# Fitting a nanobody to a bacterial lysozyme

The nanobody covered a mostly helical surface of a bacterial lysozyme, where a hydrophobic patch of leucine, valine and alanine lay among polar and charged side chains. All structures and binding effects described here were computed rather than measured.

Target sequence: MDSLNREVLRAELKRDEGWVLKRTYRCTENKLSAGCGRNLDDVGLSPAELDLFGVTLAYVRRNGLTAAQAEVCLDNDIDRSIADLDRRLPWWRQLDPVRQRVLVNMCFNMGIGNSSKGLLSFRNTLQLIRDGNYQSAARNMLVSKWARQVGKRADRLAELMRLGPRKL

Starting nanobody: QVQLQESGGGLVQPGGSLRLSCAASGFSLSTYQMSWVRQAPGEGREWVSSIFGSGGQKYYADSVKGRFTIARDNVKNTLYLLMDSLKSDDTAVYYCARIDLDTWKASWGQGTQVTVSS

Backbone model:
């Protein structure tokens, strides 16, 4: 079965979002964050995460996450992005593993969103991806406000969208 | 309904090994995040290990890394914790938990006692 490579995705997200343990930091949008891009201001920790770790959100805001806690949160965030893609963009499963990974990375970064924000606001780009017009989709990714905000991350993701499983 | 039943606990000497089981019913183990958590007398809960449904990634607390292995058998719908090189600090009640992806709440078993005595 040709599904995305989760090990590669996890490594990409750690590079793209950072890996910060036992303290918090401010992300590029000035939100208090921990681990691999977990937004403590807007997202926090889920009831399950609080229950399993035996911590409060206040404790985590002061002390950050341990390595093990950050790994669990990263995989929970990946699973959330995948669930959102399955619900809102079910055709994404028909893509090759590399382009699947691109969509998960984008969803992780900006959220699934709606018609005015997040991944779903990329309506023309998503239609081009669905149609297999990957060169045009990659160009559209790069002319977005998101691309200007995230810089080299957008360049890399657009190149992966353009090439898919074939590397230069 | 979701049901989790732990078993396999007992008394073991330091350095010994033990395998815990968590029989699951009411859902397919393979599609959910499953975790082991322990609680020693007079202590708070300590997360031990998790295994994720898709992809099967496994994670361990630093206190057990290298000594414990989480595993699952999708045919028997059973989660395992293989514990090696047991220490007195591992004495606790061990619980398995399932994370509900819709509510992000945990469902818990009743626990199994592990006692490592010197």
């Amino acid at each position: 079965m040709d599904s995305l490579n989760r090990e590669v995705l996890r490594a990409e997200l750690k590079r793209d979002e950072g890996w910060v343990l036992k303290r918090t930091y401010r992300c590029t949008e000035n939100k208090l964050s921990a681990g691999c891009g977990r937004n403590l201001d807007d997202v926090g920790l889920s009831p399950a995460e609080l229950d399993l770790f035996g911590v409060t959100l206040a404790y985590v805001r002061r002390n950050g996450l341990t390595a093990a806690q950050a790994e669990v949160c990263l995989d929970n965030d990946i699973d959330r992005s995948i669930a959102d893609l399955d619900r809102r963009l079910p055709w994404w499963r028909q893509l090759d593993p590399v382009r699947q990974r691109v969509l998960v990375n984008m969803c992780f970064n900006m959220g699934i969103g709606n018609s005015s924000k997040g991944l779903l606001s990329f309506r023309n780009t998503l239609q081009l991806i669905r149609d297999g017009n990957y060169q045009s989709a990659a160009r559209n990714m790069l002319v977005s406000k998101w691309a200007r905000q995230v810089g080299k991350r957008a360049d890399r993701l657009a190149e992966l969208m353009r090439l898919g499983p074939r590397k230069l | 309904q979701v049901q989790l039943q732990e078993s396999g606990g007992g008394l073991v000497q330091p350095g010994g090994s033990l395998r815990l089981s968590c029989a699951a019913s009411g859902f397919s183990l393979s599609t959910y995040q499953m975790s082991w958590v322990r609680q020693a007398p007079g202590e708070g809960r300590e997360w031990v290990s998790s295994i994720f449904g898709s992809g099967g990634q496994k994670y361990y607390a630093d206190s057990v890394k290298g000594r414990f292995t989480i595993a699952r058998d999708n045919v028997k719908n059973t989660l395992y914790l293989l514990m090696d090189s047991l220490k007195s600090d591992d004495t606790a009640v061990y619980y398995c938990a399932r994370i509900d992806l819709d509510t992000w709440k945990a469902s818990w078993g009743q626990g199994t006692q592990v006692t490592v005595s010197s």

Numbering is sequential along each chain, with no antibody scheme applied. Substitutions and unlabelled residues belong to the binder. Each variant was built on and compared with the reference, the best design up to that point.

## The CDR3 and CDR2 loops

W104F replaced a CDR3 tryptophan that rested against target S46, N76 and R80 and shared a backbone hydrogen bond with target A48. Predicted binding was looser than for the reference, which stayed in place. The variant could not be positioned reliably, but the smaller ring may have covered this polar stretch less well.

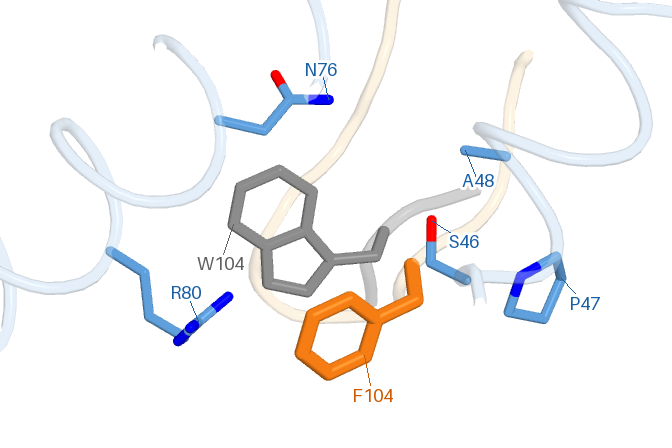
W104F near target S46, A48, N76 and R80, with the old side chain gray, the new one orange and target residues blue. Dashes in these pictures mark polar contacts in a single prediction; the discussion ignores those that don't recur across predictions.

F52S exchanged a CDR2 ring lying on target V72, D75 and N76 for a small polar group. Carrying it, the binder was expected to attach far less firmly, and it was dropped. No dependable structure emerged, though serine presumably left the ring's space unfilled.

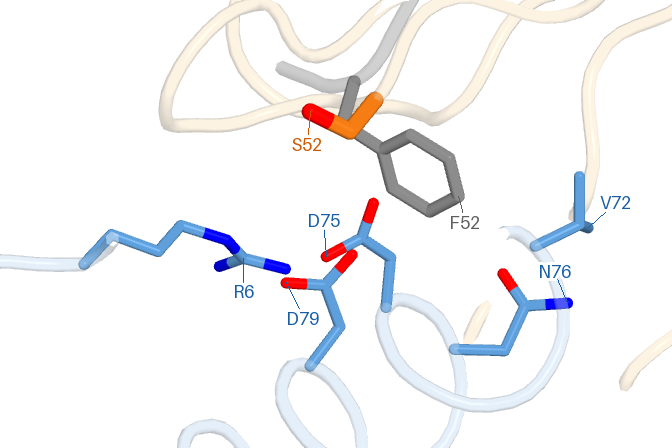
F52S near target V72, D75 and N76.

K105I changed a CDR3 lysine that only grazed target P47 and A48. Following this substitution, the complex showed impaired predicted binding, so lysine stayed. The new geometry was uncertain, and such faint original contacts did not explain the loss.

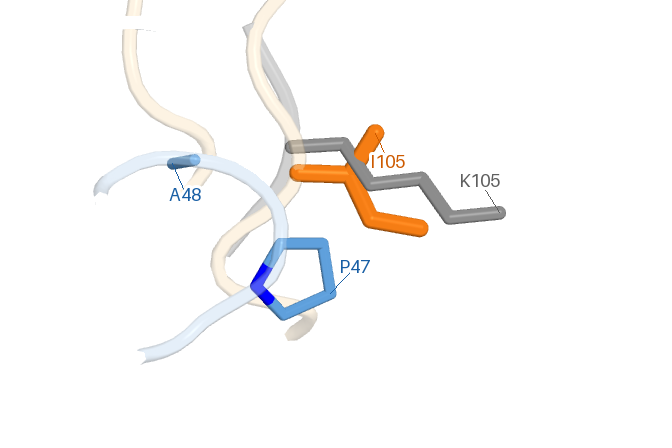
K105I beside target P47 and A48.

S54R lengthened a CDR2 residue that had just brushed target R6. With it, the modelled association seemed to hold, and the reference was unchanged. The arginine formed a salt bridge with target D2 but approached the like charge of target R93. Elsewhere, K105 settled against target P47, while framework R45 lost its salt bridge to target D51. These gains and costs may have cancelled.

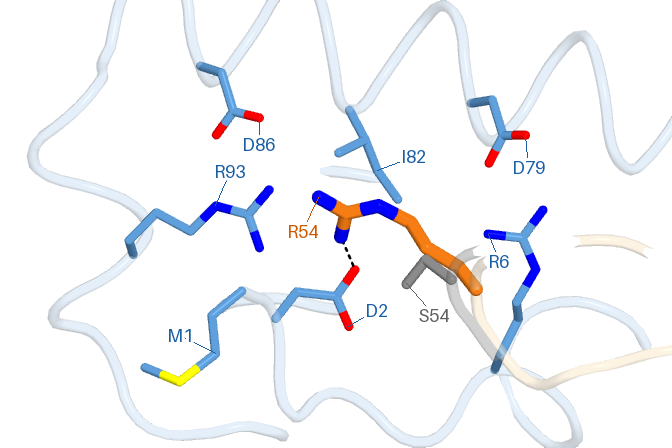
S54R among target D2, R6 and R93.

## Across the three loops

Q33L/F52S/S54G altered the CDR1 glutamine that hydrogen-bonded to target N76, the ring on target V72, D75 and N76, and the serine near target R6. Binding was predicted to be far looser, and the variant was set aside without a trustworthy pose. F52S alone had been very costly, so its companions could not be judged here.

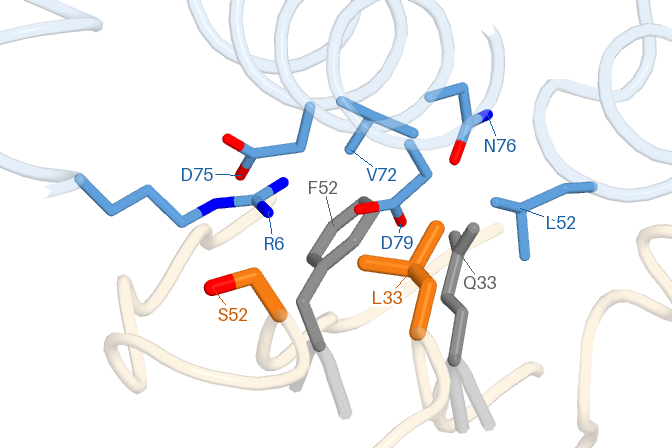
F52S and Q33L near target V72, D75 and N76.

F52E/Y59R/W104S replaced the rings at 52 and 104, both touching target N76, along with CDR2 Y59. That tyrosine hydrogen-bonded to target R10 and D75 and also lay against target E71 and V72. Carrying all three, the binder was expected to attach far less firmly, and none was kept. Its placement was unresolved, but losing so much aromatic surface was a plausible cause.

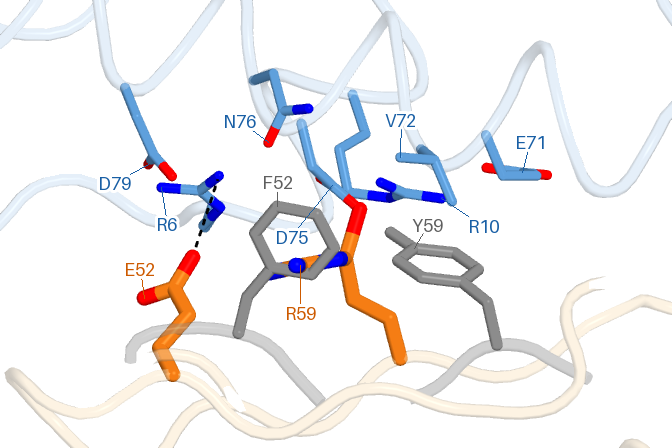
Y59R and F52E near target R10, E71, V72 and D75.

G53A/Q57K/L101P changed CDR2 G53 and CDR3 L101, neither in steady contact with the target, and CDR2 Q57, which skimmed target R6, R10 and D75. Following these substitutions, the complex showed improved predicted binding, and the variant became the reference. K57 formed a salt bridge with target E7, despite sitting near the positive target R10, and K105 came to rest on target P47. A53 and P101 made no steady contacts, though they may have stiffened their loops. The new charge pair offered a reasonable explanation, but no substitution was tested alone.

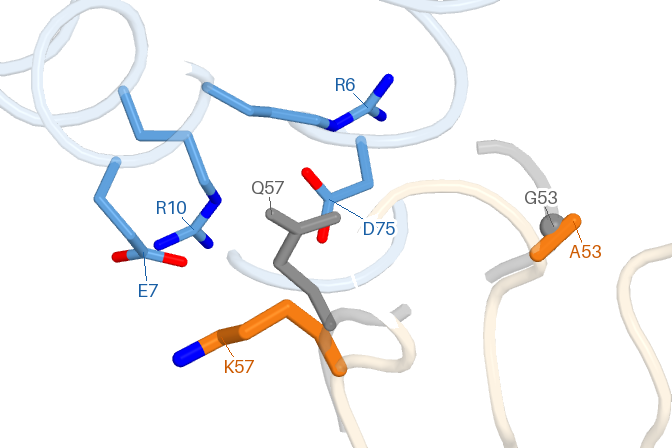
Q57K and G53A with target R6, E7, R10 and D75.

## Around target A48, L52 and N76

Q33L, now by itself, replaced the amide that hydrogen-bonded to target N76 with a hydrocarbon of similar size. With it, the computed association seemed to deteriorate sharply, so glutamine remained. No reliable pose was found. Leucine's side chain cannot hydrogen-bond, which suggested that the polar link mattered.

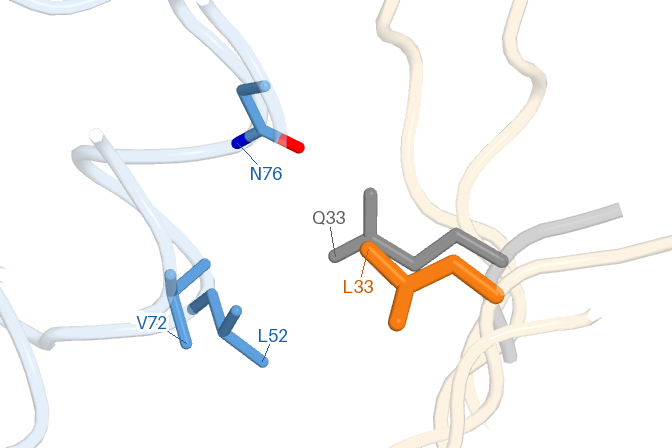
Q33L near target L52, V72 and N76.

A106F enlarged a CDR3 alanine in marginal contact with target A48. Predicted binding was far looser than for the reference, and the substitution was discarded. The new contacts could not be established, but there may have been no room for a ring.

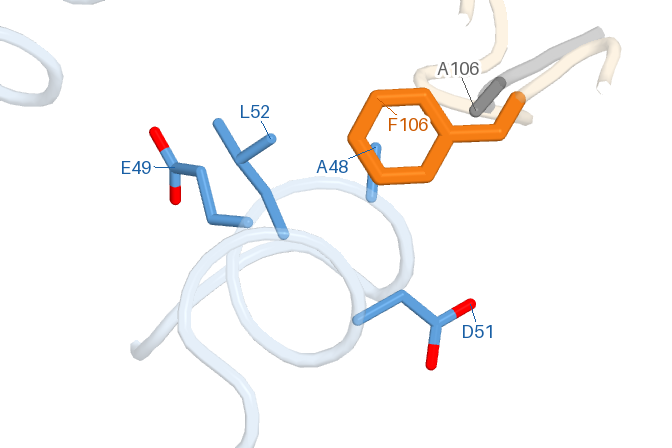
A106F near target A48, E49, D51 and L52.

Q33W/K57Q/I99D changed the partners of target N76 and E7, together with a CDR3 isoleucine nestled against target A48 and L52. Carrying this set, the binder was expected to attach far less firmly, and the reference stood. The model gave no clear arrangement. Lost polar links, added bulk or a charge beside the hydrophobic patch could each have contributed.

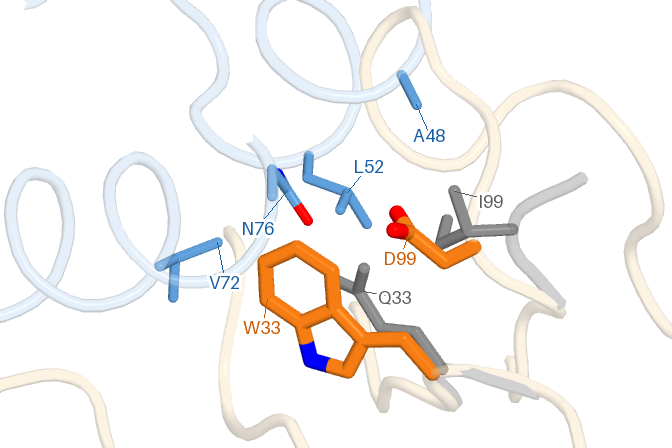
Q33W and I99D laid onto the reference pose, near target A48, L52, V72 and N76.

S35I/S54T/K105L altered CDR1 S35, which touched target L52, along with S54 at the edge of target R6 and K105 on target P47. Following these substitutions, the complex showed severely impaired predicted binding, and none was retained. With the pose in doubt, crowding at 35 was one possibility. Another was the loss of lysine at 105, as with K105I.

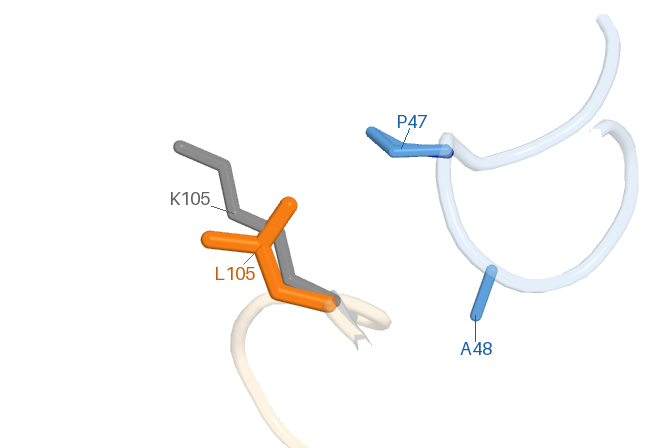
K105L laid onto the reference pose, beside target P47 and A48.

I99F put a ring in place of the branched side chain on target A48 and L52. With it, the modelled association seemed to deteriorate greatly, and isoleucine stayed. F99 still met target A48 but no longer target L52. In addition, W104 lost its packing against target N76, and K105 against target P47. The ring probably fitted poorly and disturbed its neighbours, suggesting that shape mattered as well as hydrophobicity.

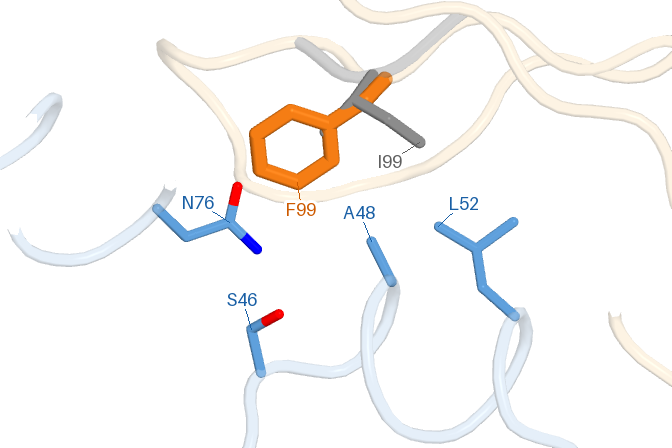
I99F near target S46, A48, L52 and N76.

## CDR2 and its neighbours

G55D added an acidic side chain at a CDR2 position that had no steady target contact. Predicted binding was far tighter, and this variant became the reference. D55 lay against target R6 and formed a salt bridge with target R10, although the like charge of target E7 was close. S54 also gained a hydrogen bond to target R6, and K57 now leaned on target R10. The aspartate likely complemented both arginines and may have eased the repulsion between K57 and target R10.

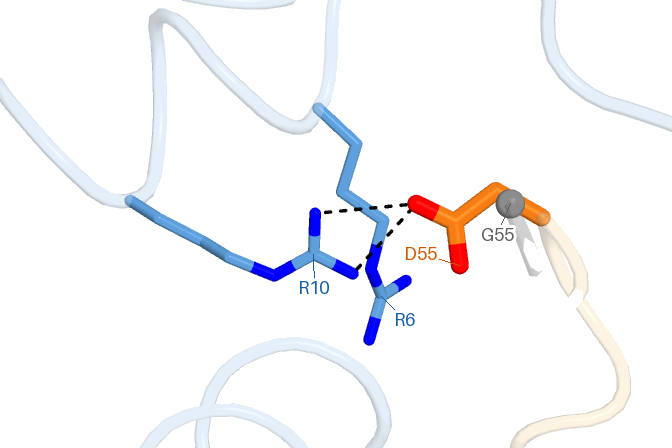
G55D beside target R6 and R10.

Q33R/K57R/I99F changed the glutamine bonded to target N76, the lysine contacting target E7 and R10, and the isoleucine on target A48 and L52. Carrying these, the binder was expected to attach far less firmly, and they were not adopted. No convincing pose resulted. I99F had already been damaging alone, so the outcome said little about arginine at 57.

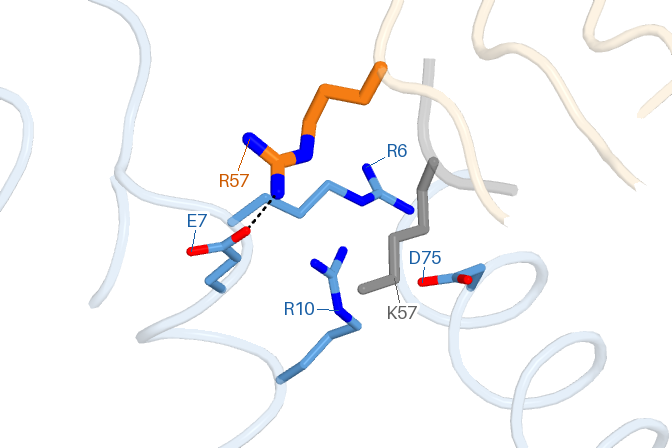
K57R near target R6, E7, R10 and D75.

Q33I/D55E/K57L replaced the hydrogen-bond partner of target N76 and the salt-bridge partners of target R10 and E7. Following these substitutions, the complex showed greatly impaired predicted binding, leaving the reference in place. Its structure was uncertain. The hydrocarbons at 33 and 57 presumably gave up polar links, while the effect of the longer acid could not be separated.

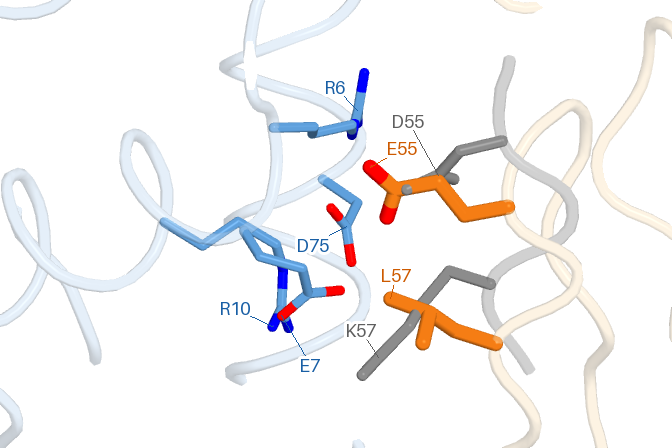
D55E and K57L near target R6, E7, R10 and D75.

Q33L/S35T/F52Y altered the glutamine at target N76, the serine on target L52 and the ring over target V72, D75 and N76. With this combination, the computed association seemed to deteriorate steeply, and it was not kept. The binder could not be placed with confidence. Q33L might have sufficed to cause the loss, leaving the two conservative changes unresolved.

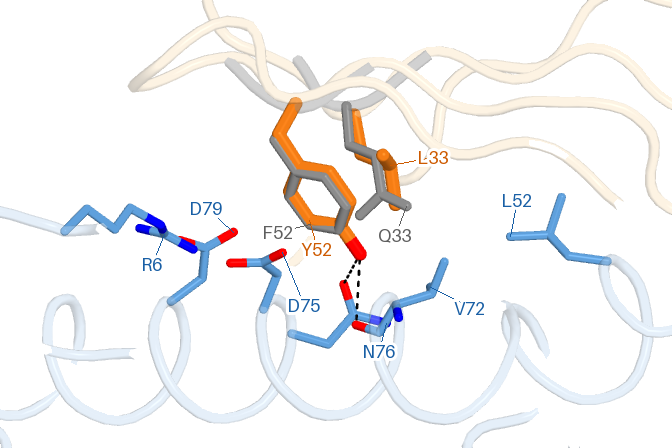
F52Y and Q33L near target L52, V72, D75 and N76.

## The whole interface

The best design carried G53A/G55D/Q57K/L101P. It had a confidently modelled interface and was predicted to bind far better than the starting nanobody.

Final sequence: QVQLQESGGGLVQPGGSLRLSCAASGFSLSTYQMSWVRQAPGEGREWVSSIFASDGKKYYADSVKGRFTIARDNVKNTLYLLMDSLKSDDTAVYYCARIDPDTWKASWGQGTQVTVSS

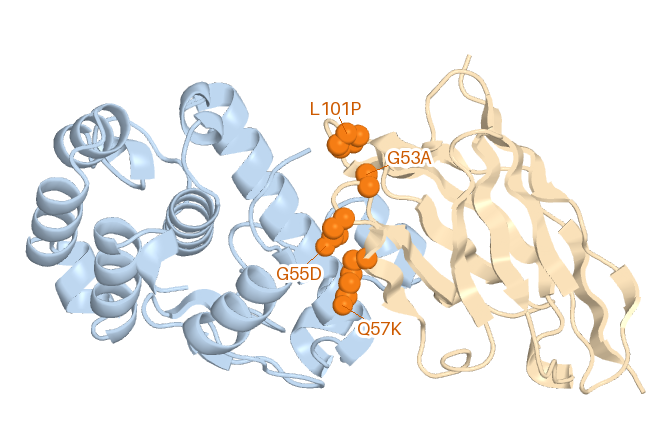
The final complex, with the target pale blue, the binder pale orange and the side chains that differ from the start as orange spheres.

The predictions favored keeping the centre of the interface intact. That meant a hydrogen-bonding glutamine at 33 for target N76, phenylalanine at 52 over target V72, a branched isoleucine at 99 against target A48 and L52, and a broad tryptophan at 104. S35, V37 and W47 also covered target L52, and Y59 hydrogen-bonded to target R10 and D75, though none of these was tested individually.

At the charged rim, the predictions favored complementary charges in CDR2: aspartate at 55 for target R6 and R10 and, less certainly, lysine at 57 for target E7. They argued against shrinking the aromatics at 52 and 104, placing hydrocarbon side chains at 33 or 105, and introducing a bulky ring at 99 or 106.